# An antibody Fv against a bacterial putative Se/S carrier protein-like domain

The target was a bacterial putative Se/S carrier protein-like domain-containing protein: MPSPFLHEPTCVVILFSIHFVLKAEKLLKKESITHDVIPVPREISSDCGMAVEFLCRDQERVMDLLRSASIHIAGLYRRKGEGGFCLLSISA

The starting binder was an antibody Fv: VH: QVQLQESGPGLVKPSETLSLTCTVSGSSLSSYIWHWVRQPPGKGLEGLGVIYGDGSTFYNSALMSRVTISKDNSKSQVSLKMSSLTAADTAVYYCARRPPLSGMDVWGQGTTVTVSS VL: DIQMTQSPSSLSASLGDRVTISCSASQGIYGYLNWYQQKPDGTVKLLIYYTNNLQSGVPSRFSGSGSGTDYTLTISSLQPEDIATYYCQQSNSSSRTFGGGTKLEIK

Backbone model:
Amino acid sequence: MPSPFLHEPTCVVILFSIHFVLKAEKLLKKESITHDVIPVPREISSDCGMAVEFLCRDQERVMDLLRSASIHIAGLYRRKGEGGFCLLSISA
Amino acid sequence: QVQLQESGPGLVKPSETLSLTCTVSGSSLSSYIWHWVRQPPGKGLEGLGVIYGDGSTFYNSALMSRVTISKDNSKSQVSLKMSSLTAADTAVYYCARRPPLSGMDVWGQGTTVTVSS
Amino acid sequence: DIQMTQSPSSLSASLGDRVTISCSASQGIYGYLNWYQQKPDGTVKLLIYYTNNLQSGVPSRFSGSGSGTDYTLTISSLQPEDIATYYCQQSNSSSRTFGGGTKLEIK
Repeated sequence: MPSPFLHEPTCVVILFSIHFVLKAEKLLKKESITHDVIPVPREISSDCGMAVEFLCRDQERVMDLLRSASIHIAGLYRRKGEGGFCLLSISA
Repeated sequence: QVQLQESGPGLVKPSETLSLTCTVSGSSLSSYIWHWVRQPPGKGLEGLGVIYGDGSTFYNSALMSRVTISKDNSKSQVSLKMSSLTAADTAVYYCARRPPLSGMDVWGQGTTVTVSS
Repeated sequence: DIQMTQSPSSLSASLGDRVTISCSASQGIYGYLNWYQQKPDGTVKLLIYYTNNLQSGVPSRFSGSGSGTDYTLTISSLQPEDIATYYCQQSNSSSRTFGGGTKLEIK
């Protein structure tokens, strides 16, 4: 089945709880921003949890929404080939 | 009715620090993103930076070492500080409000700042 | 940073003319482009956001189009109150870069 992200780079945001993941998902759905709720990749953290993946081209839109709703992030990553990630931002 | 009004000194000396205040009426600060934009005489608009409702800031990379944006929710004010002024900083300075995912939908009328000896 | 180039830098047109102003980005911006109007007295207002969404209170003679790197603002029938400078702005990156502006005059 084709990925909703089809050949575009994706970014993954890590949030502090499932509560914030669900809130973020609601905001992204409302704005029709393509996203997926995924398990936190092991390459980022061995902890169990959920994260939100979205198109990197939507990064500014996603961060606009999250910051405006006071949803603090634990980290923002770009997915690289071969299962790696590049850290883009971390909460202060 | 949302209104934004910039205030501050009209004339400032080189090497000094500019302090401007944007007073907001008719809108909460926390639900919107707040911008500072300037326009040198005869030139175009240049964004200086933004502050989000949660206090996070992003600055124009060419100016980020000299610019600080802050806000005071109790006074409904957004502030700009810019250090190490030169004549090139002479401009009209605007504050502007932005809803998420949109453009800057409300602008102040602008305040003129002249940097001169 | 994403550079924005507007053309023309200035233009004169007659009342009732169809006016088109162009804006080109140094890289694809996926439709994240806004248009602003600055009147001669310095007042600025948002006309269009995200390529073609008309801001509330803006006359329907204004429209936007484009994709990728190339975007346009169109005024279908020029009115006297449209004397202004028009700016595009990309919102694809945090720098949110403005174009250099297009000064529109009547005649």

The site centred on a target helix presenting Glu60, Arg61, Asp64, Leu65, Arg67 and Ser68. Arg57 and Asp58 lay in the loop before it, Ser70 just after it, and Glu31 on another helix. Binder residues are marked VH or VL, and numbering is sequential along each chain. All structures were computed, and every verdict on binding came from a prediction of the interface, not from measurement.

## CDR-L3 and the acidic side of the helix

Round 1 made the change VL S94N, and predicted binding was essentially unchanged. The serine, in CDR-L3, had only grazed target Glu60, whereas asparagine rested against it and added a backbone hydrogen bond. The closer contact brought no evident benefit, and the starting design remained the running best.

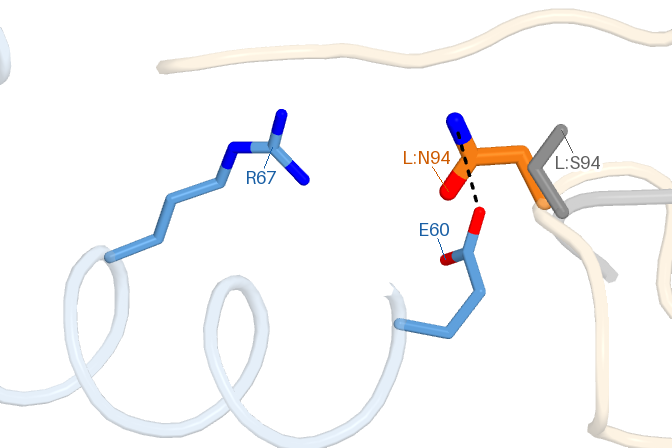
VL S94N beside target Glu60 and Arg67, with the old side chain gray, the new one orange and target residues blue. Here and below, any dashes link polar atoms that lie close in one sampled model; the description keeps to bonds found in a majority of the models.

Round 2 combined VH P100E, VL Y30N and VL R96Y, and predicted affinity decreased sharply. Originally VH Pro100 had met target Ser68, VL Tyr30 had lain against target Arg57, and VL Arg96 had formed salt bridges with target Glu60 and Asp64. The variant could not be placed reliably. Removing a positive charge and adding a negative one near these acids was a plausible cause, but no single change could be blamed.

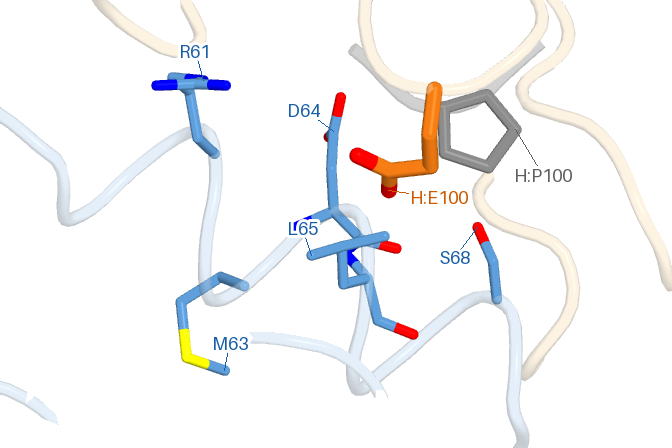
VH P100E, overlaid on the earlier design's pose, with target Arg61, Asp64, Leu65 and Ser68.

## CDR-H2 over the middle of the helix

In round 3, VH Y52K had a strongly negative predicted effect. The tyrosine had hydrogen-bonded to target Asp64 and leaned on both Asp64 and Arg67. Lysine might have paired with the acid, but it offered no flat ring and put a positive charge near the arginine. No dependable binding mode emerged.

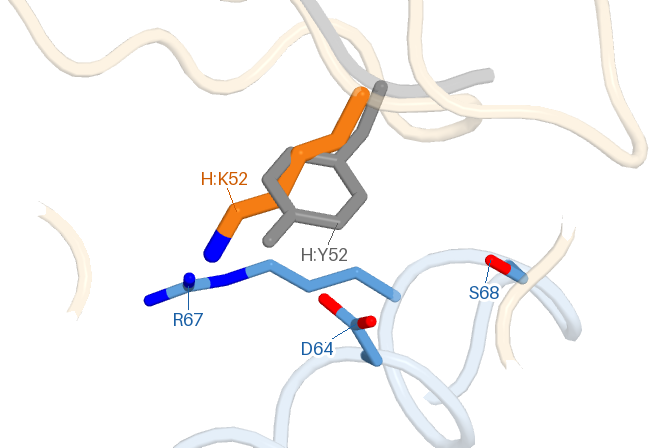
VH Y52K, superimposed on the earlier pose, with target Asp64, Arg67 and Ser68.

Round 4 tried VH Y52G, which was also predicted to bind far worse. Glycine removed the side chain that had met target Asp64 and Arg67, leaving the complex uncertain. Since charged and uncharged replacements both fared badly, loss of the tyrosine itself seemed the likelier explanation.

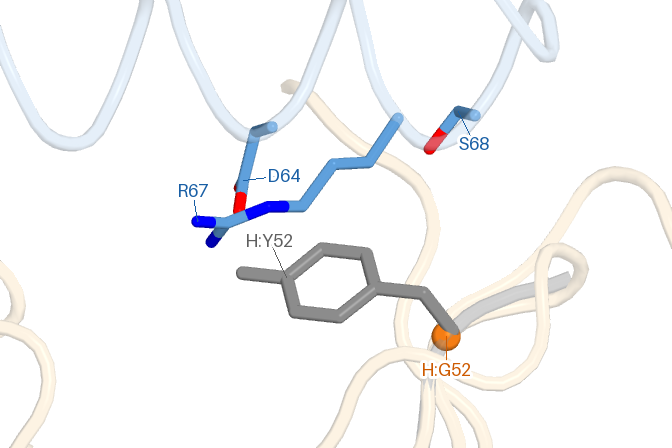
VH Y52G, overlaid on the earlier pose, with target Asp64, Arg67 and Ser68.

## The light-chain edge and neighbouring heavy-chain loops

With VL S94V in round 5, predicted binding stayed about the same. Valine, like serine, only brushed target Glu60. This peripheral position apparently tolerated modestly sized side chains, polar or not, and the change was not kept.

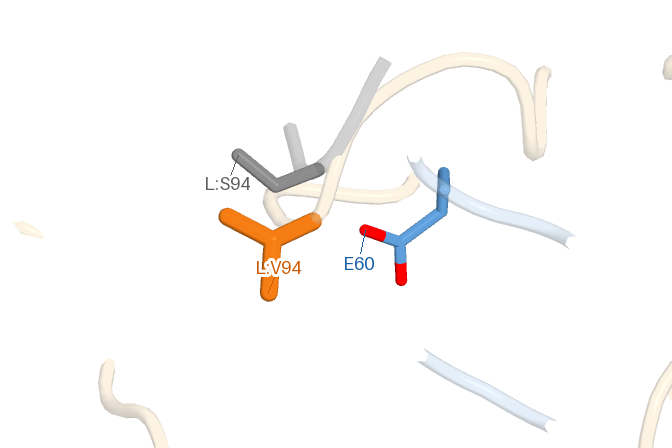
VL S94V next to target Glu60.

Round 6 brought together VH L101Y, VL Y30F and VL S93G, and predicted binding was greatly reduced. VH Leu101 in CDR-H3 had nestled among target Glu31, Arg61 and Leu65, with a backbone hydrogen bond to Asp64. VL Tyr30 had contacted target Arg57, while VL Ser93 had scarcely reached target Glu60. Tyrosine may have been too bulky for the leucine's place, but with three changes and no trustworthy pose, that remained a guess.

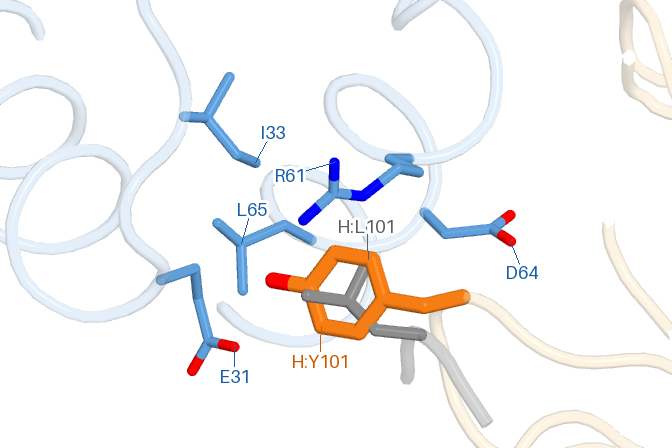
VH L101Y among target Glu31, Ile33, Arg61, Asp64 and Leu65.

The round 7 variant, carrying VH D54S, VH F58L and VL S94R, was predicted to bind worse. In CDR-H2, VH Asp54 and Phe58 had both rested on target Arg67, and VL Ser94 had been at the fringe of target Glu60. The new contacts could not be established, so the cause remained open.

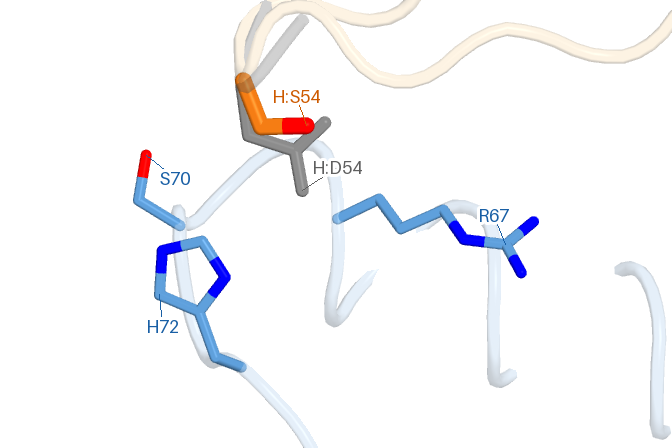
VH D54S, laid onto the earlier pose, with target Arg67, Ser70 and His72.

## CDR-H1 and CDR-H3 around target Leu65 and Ser68

Round 8 introduced VH I33T, and predicted affinity decreased steeply. This CDR-H1 isoleucine had made only glancing contact with target Ser68, and the threonine variant had no reliable placement. The contacts did not explain so large a loss; perhaps the larger, hydrophobic side chain supported neighbouring loops.

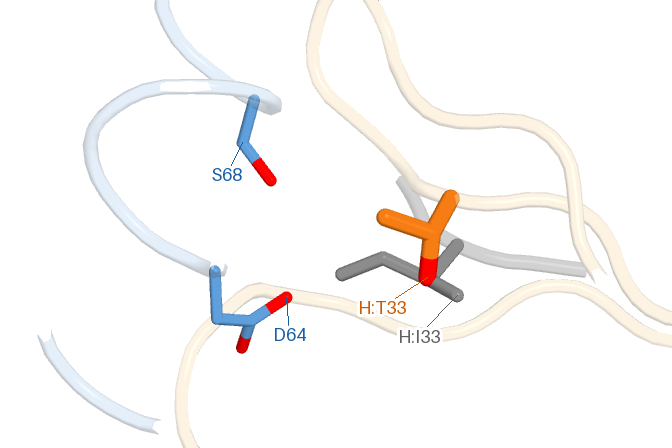
VH I33T near target Asp64 and Ser68.

The predicted effect of VH P100N in round 9 was strongly negative. Proline had sat against target Ser68, and with asparagine the arrangement was uncertain. Because proline restricts the backbone, it may have held CDR-H3 in shape for the adjacent leucine, which would also fit the loss when glutamate replaced it in round 2.

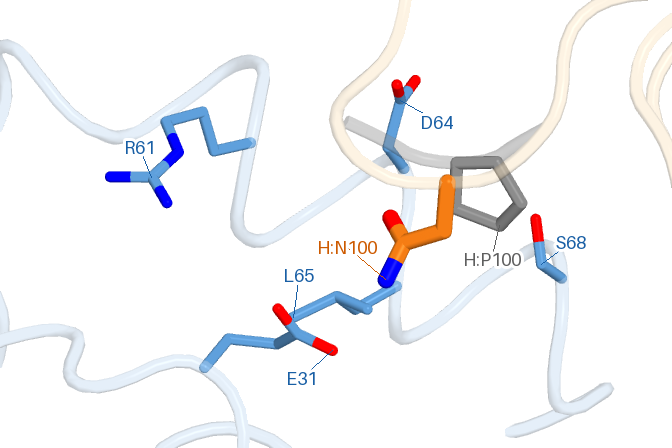
VH P100N, superimposed on the earlier pose, with target Glu31, Arg61, Asp64, Leu65 and Ser68.

Round 10 tested VH L101R, and predicted binding was much reduced. Leucine's fit against target Glu31, Arg61 and Leu65 gave way to no convincing pose. Although Glu31 offered an opposite charge, this spot probably favored a compact hydrophobic group against Leu65 and the aliphatic stems of the charged residues.

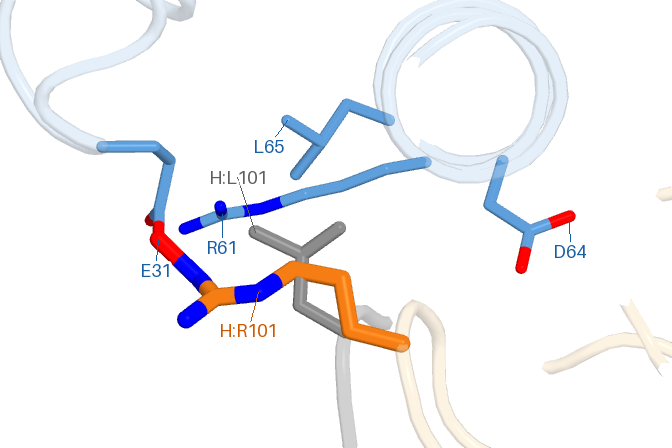
VH L101R with target Glu31, Arg61, Asp64 and Leu65.

## The light chain at the start of the helix

In round 11, VL Y32Q increased predicted affinity greatly. The CDR-L1 tyrosine had hydrogen-bonded to target Asp58; glutamine bonded instead to the backbone of Arg57 and kept the contact with Arg61. VL Asn92 also gained a hydrogen bond to that backbone, and VL Tyr50 came against target Arg61. The slimmer, flexible amide may have let the light chain settle more closely.

Meanwhile VH Tyr52 lost its hydrogen bond and packing with target Asp64, suggesting that its value did not rest on that bond alone. This variant became the running best.

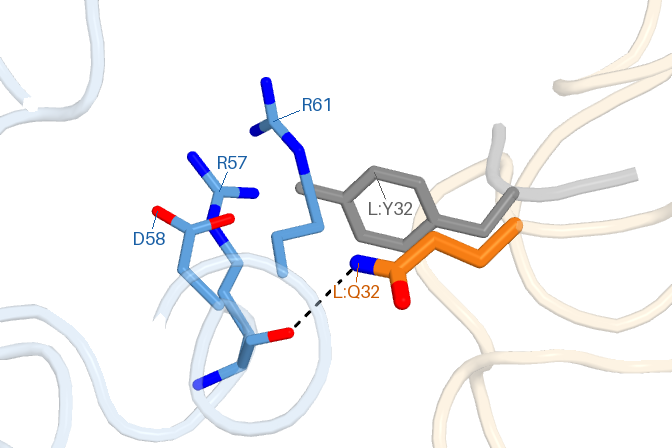
VL Y32Q with target Arg57, Asp58 and Arg61.

Round 12 added VH I33D, VL S93Y and VL S94R to that design, and the result was predicted to bind far worse. VH Ile33 had lightly touched target Asp64 and Ser68, and both VL serines had skimmed target Glu60. No reliable complex was obtained. The loss echoed the earlier polar replacement of VH Ile33, although VL S94R had also appeared in a losing combination.

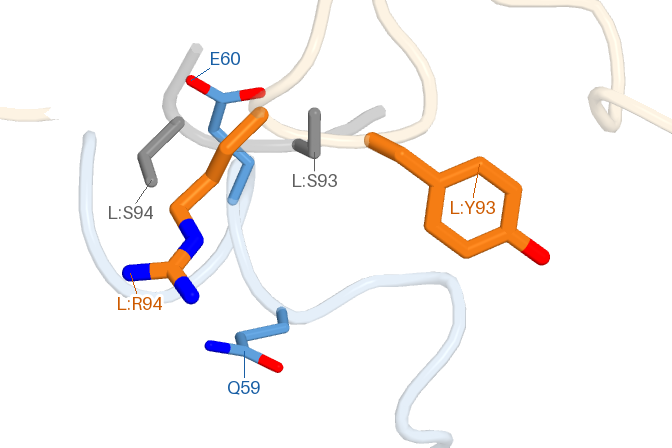
VL S94R and VL S93Y beside target Gln59 and Glu60.

## The two ends of the helix

Round 13 combined VH D54P, VH F58L and VL S94P, and predicted binding improved. In the running best, VH Asp54 had lain against target Arg67, Ser70 and His72; proline met Ser68 and Ser70 instead. VH Phe58 by then had no stable contact, whereas leucine reached target Arg67. VL Pro94 pressed against target Glu60, which serine had only grazed. VH Tyr52 also recovered its hydrogen bond and packing with target Asp64 and gained contact with Ser68.

The prolines may have steadied their loops while supplying small nonpolar surfaces. Round 7 had altered the same positions, also using VH F58L, so the difference seemed to involve the other two substitutions or the presence of VL Gln32. All three changes were carried forward.

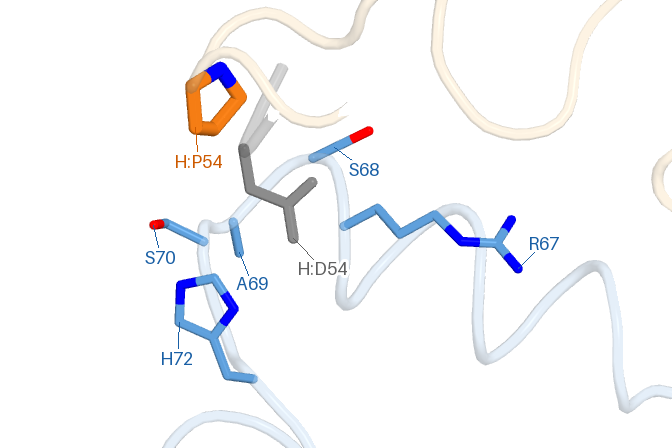
VH D54P with target Arg67, Ser68, Ala69, Ser70 and His72.

## The tip of CDR-H3

For VH S102R in round 14, the predicted effect was positive. Neither serine nor arginine touched the target consistently, so the contacts did not account for the gain. An influence on loop shape or longer-range electrostatics was possible. The change joined the running best.

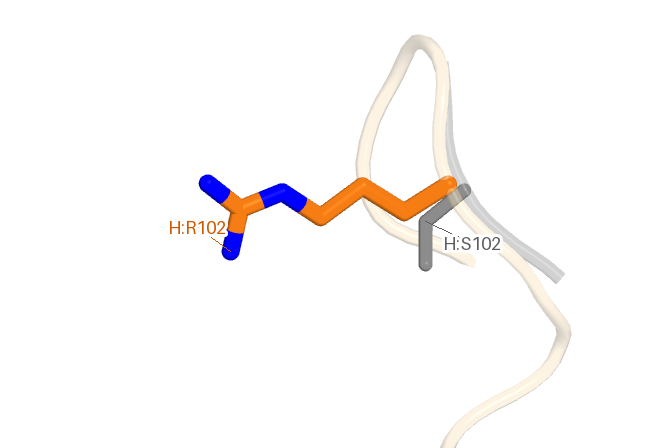
VH S102R, with no target residue near enough to be drawn.

Round 15 made the change VH L101F, and predicted binding was sharply reduced. Phenylalanine still met target Glu31 and Leu65, but lost leucine's contact with Arg61 and its backbone hydrogen bond to Asp64. VH Pro100 also left target Ser68, and VL Asn92 lost its bond to the backbone of target Arg57. Together with the tyrosine and arginine variants, this suggested that larger side chains fitted poorly here, even when hydrophobic.

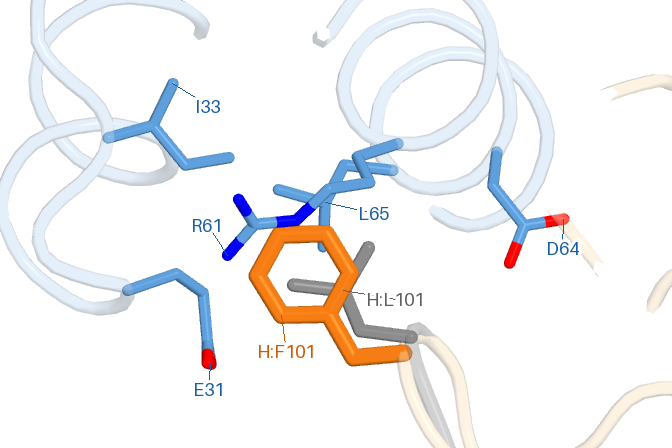
VH L101F among target Glu31, Ile33, Arg61, Asp64 and Leu65.

## The interface as a whole

The best design came from round 14 and carried VH D54P, F58L and S102R with VL Y32Q and S94P. It was predicted to bind far better than the start, with a confidently modelled interface.

Its sequence was: VH: QVQLQESGPGLVKPSETLSLTCTVSGSSLSSYIWHWVRQPPGKGLEGLGVIYGPGSTLYNSALMSRVTISKDNSKSQVSLKMSSLTAADTAVYYCARRPPLRGMDVWGQGTTVTVSS VL: DIQMTQSPSSLSASLGDRVTISCSASQGIYGQLNWYQQKPDGTVKLLIYYTNNLQSGVPSRFSGSGSGTDYTLTISSLQPEDIATYYCQQSNSPSRTFGGGTKLEIK

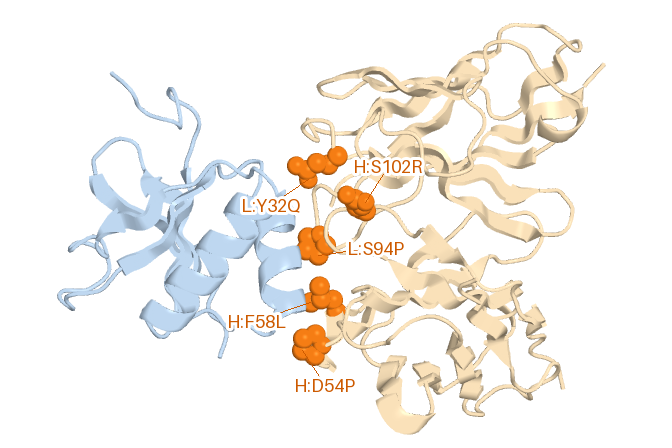
The whole final complex, with the target pale blue, the binder pale orange and side chains that differ from the start as orange spheres.

At the centre of this site, the predictions favored a tyrosine at VH 52 across target Asp64, Arg67 and Ser68, a proline at VH 100, and a leucine at VH 101 against target Glu31, Arg61 and Leu65. Positive charges met the target's acids, with VH Arg98 bridging to Asp64 and VL Arg96 to Glu60 and Asp64, though neither was tested alone.

Around that centre, they favored glutamine at VL 32, bonding to the backbone of target Arg57 alongside VL Asn92, while VL Tyr30 lay against the same residue. Prolines at VH 54 and VL 94 with leucine at VH 58 were favored as a set, and arginine at VH 102 despite having no steady contact. The predictions argued against stripping the ring from VH 52, replacing the proline at VH 100, putting larger or charged side chains at VH 101, and making VH 33 polar, however little its isoleucine touched the target.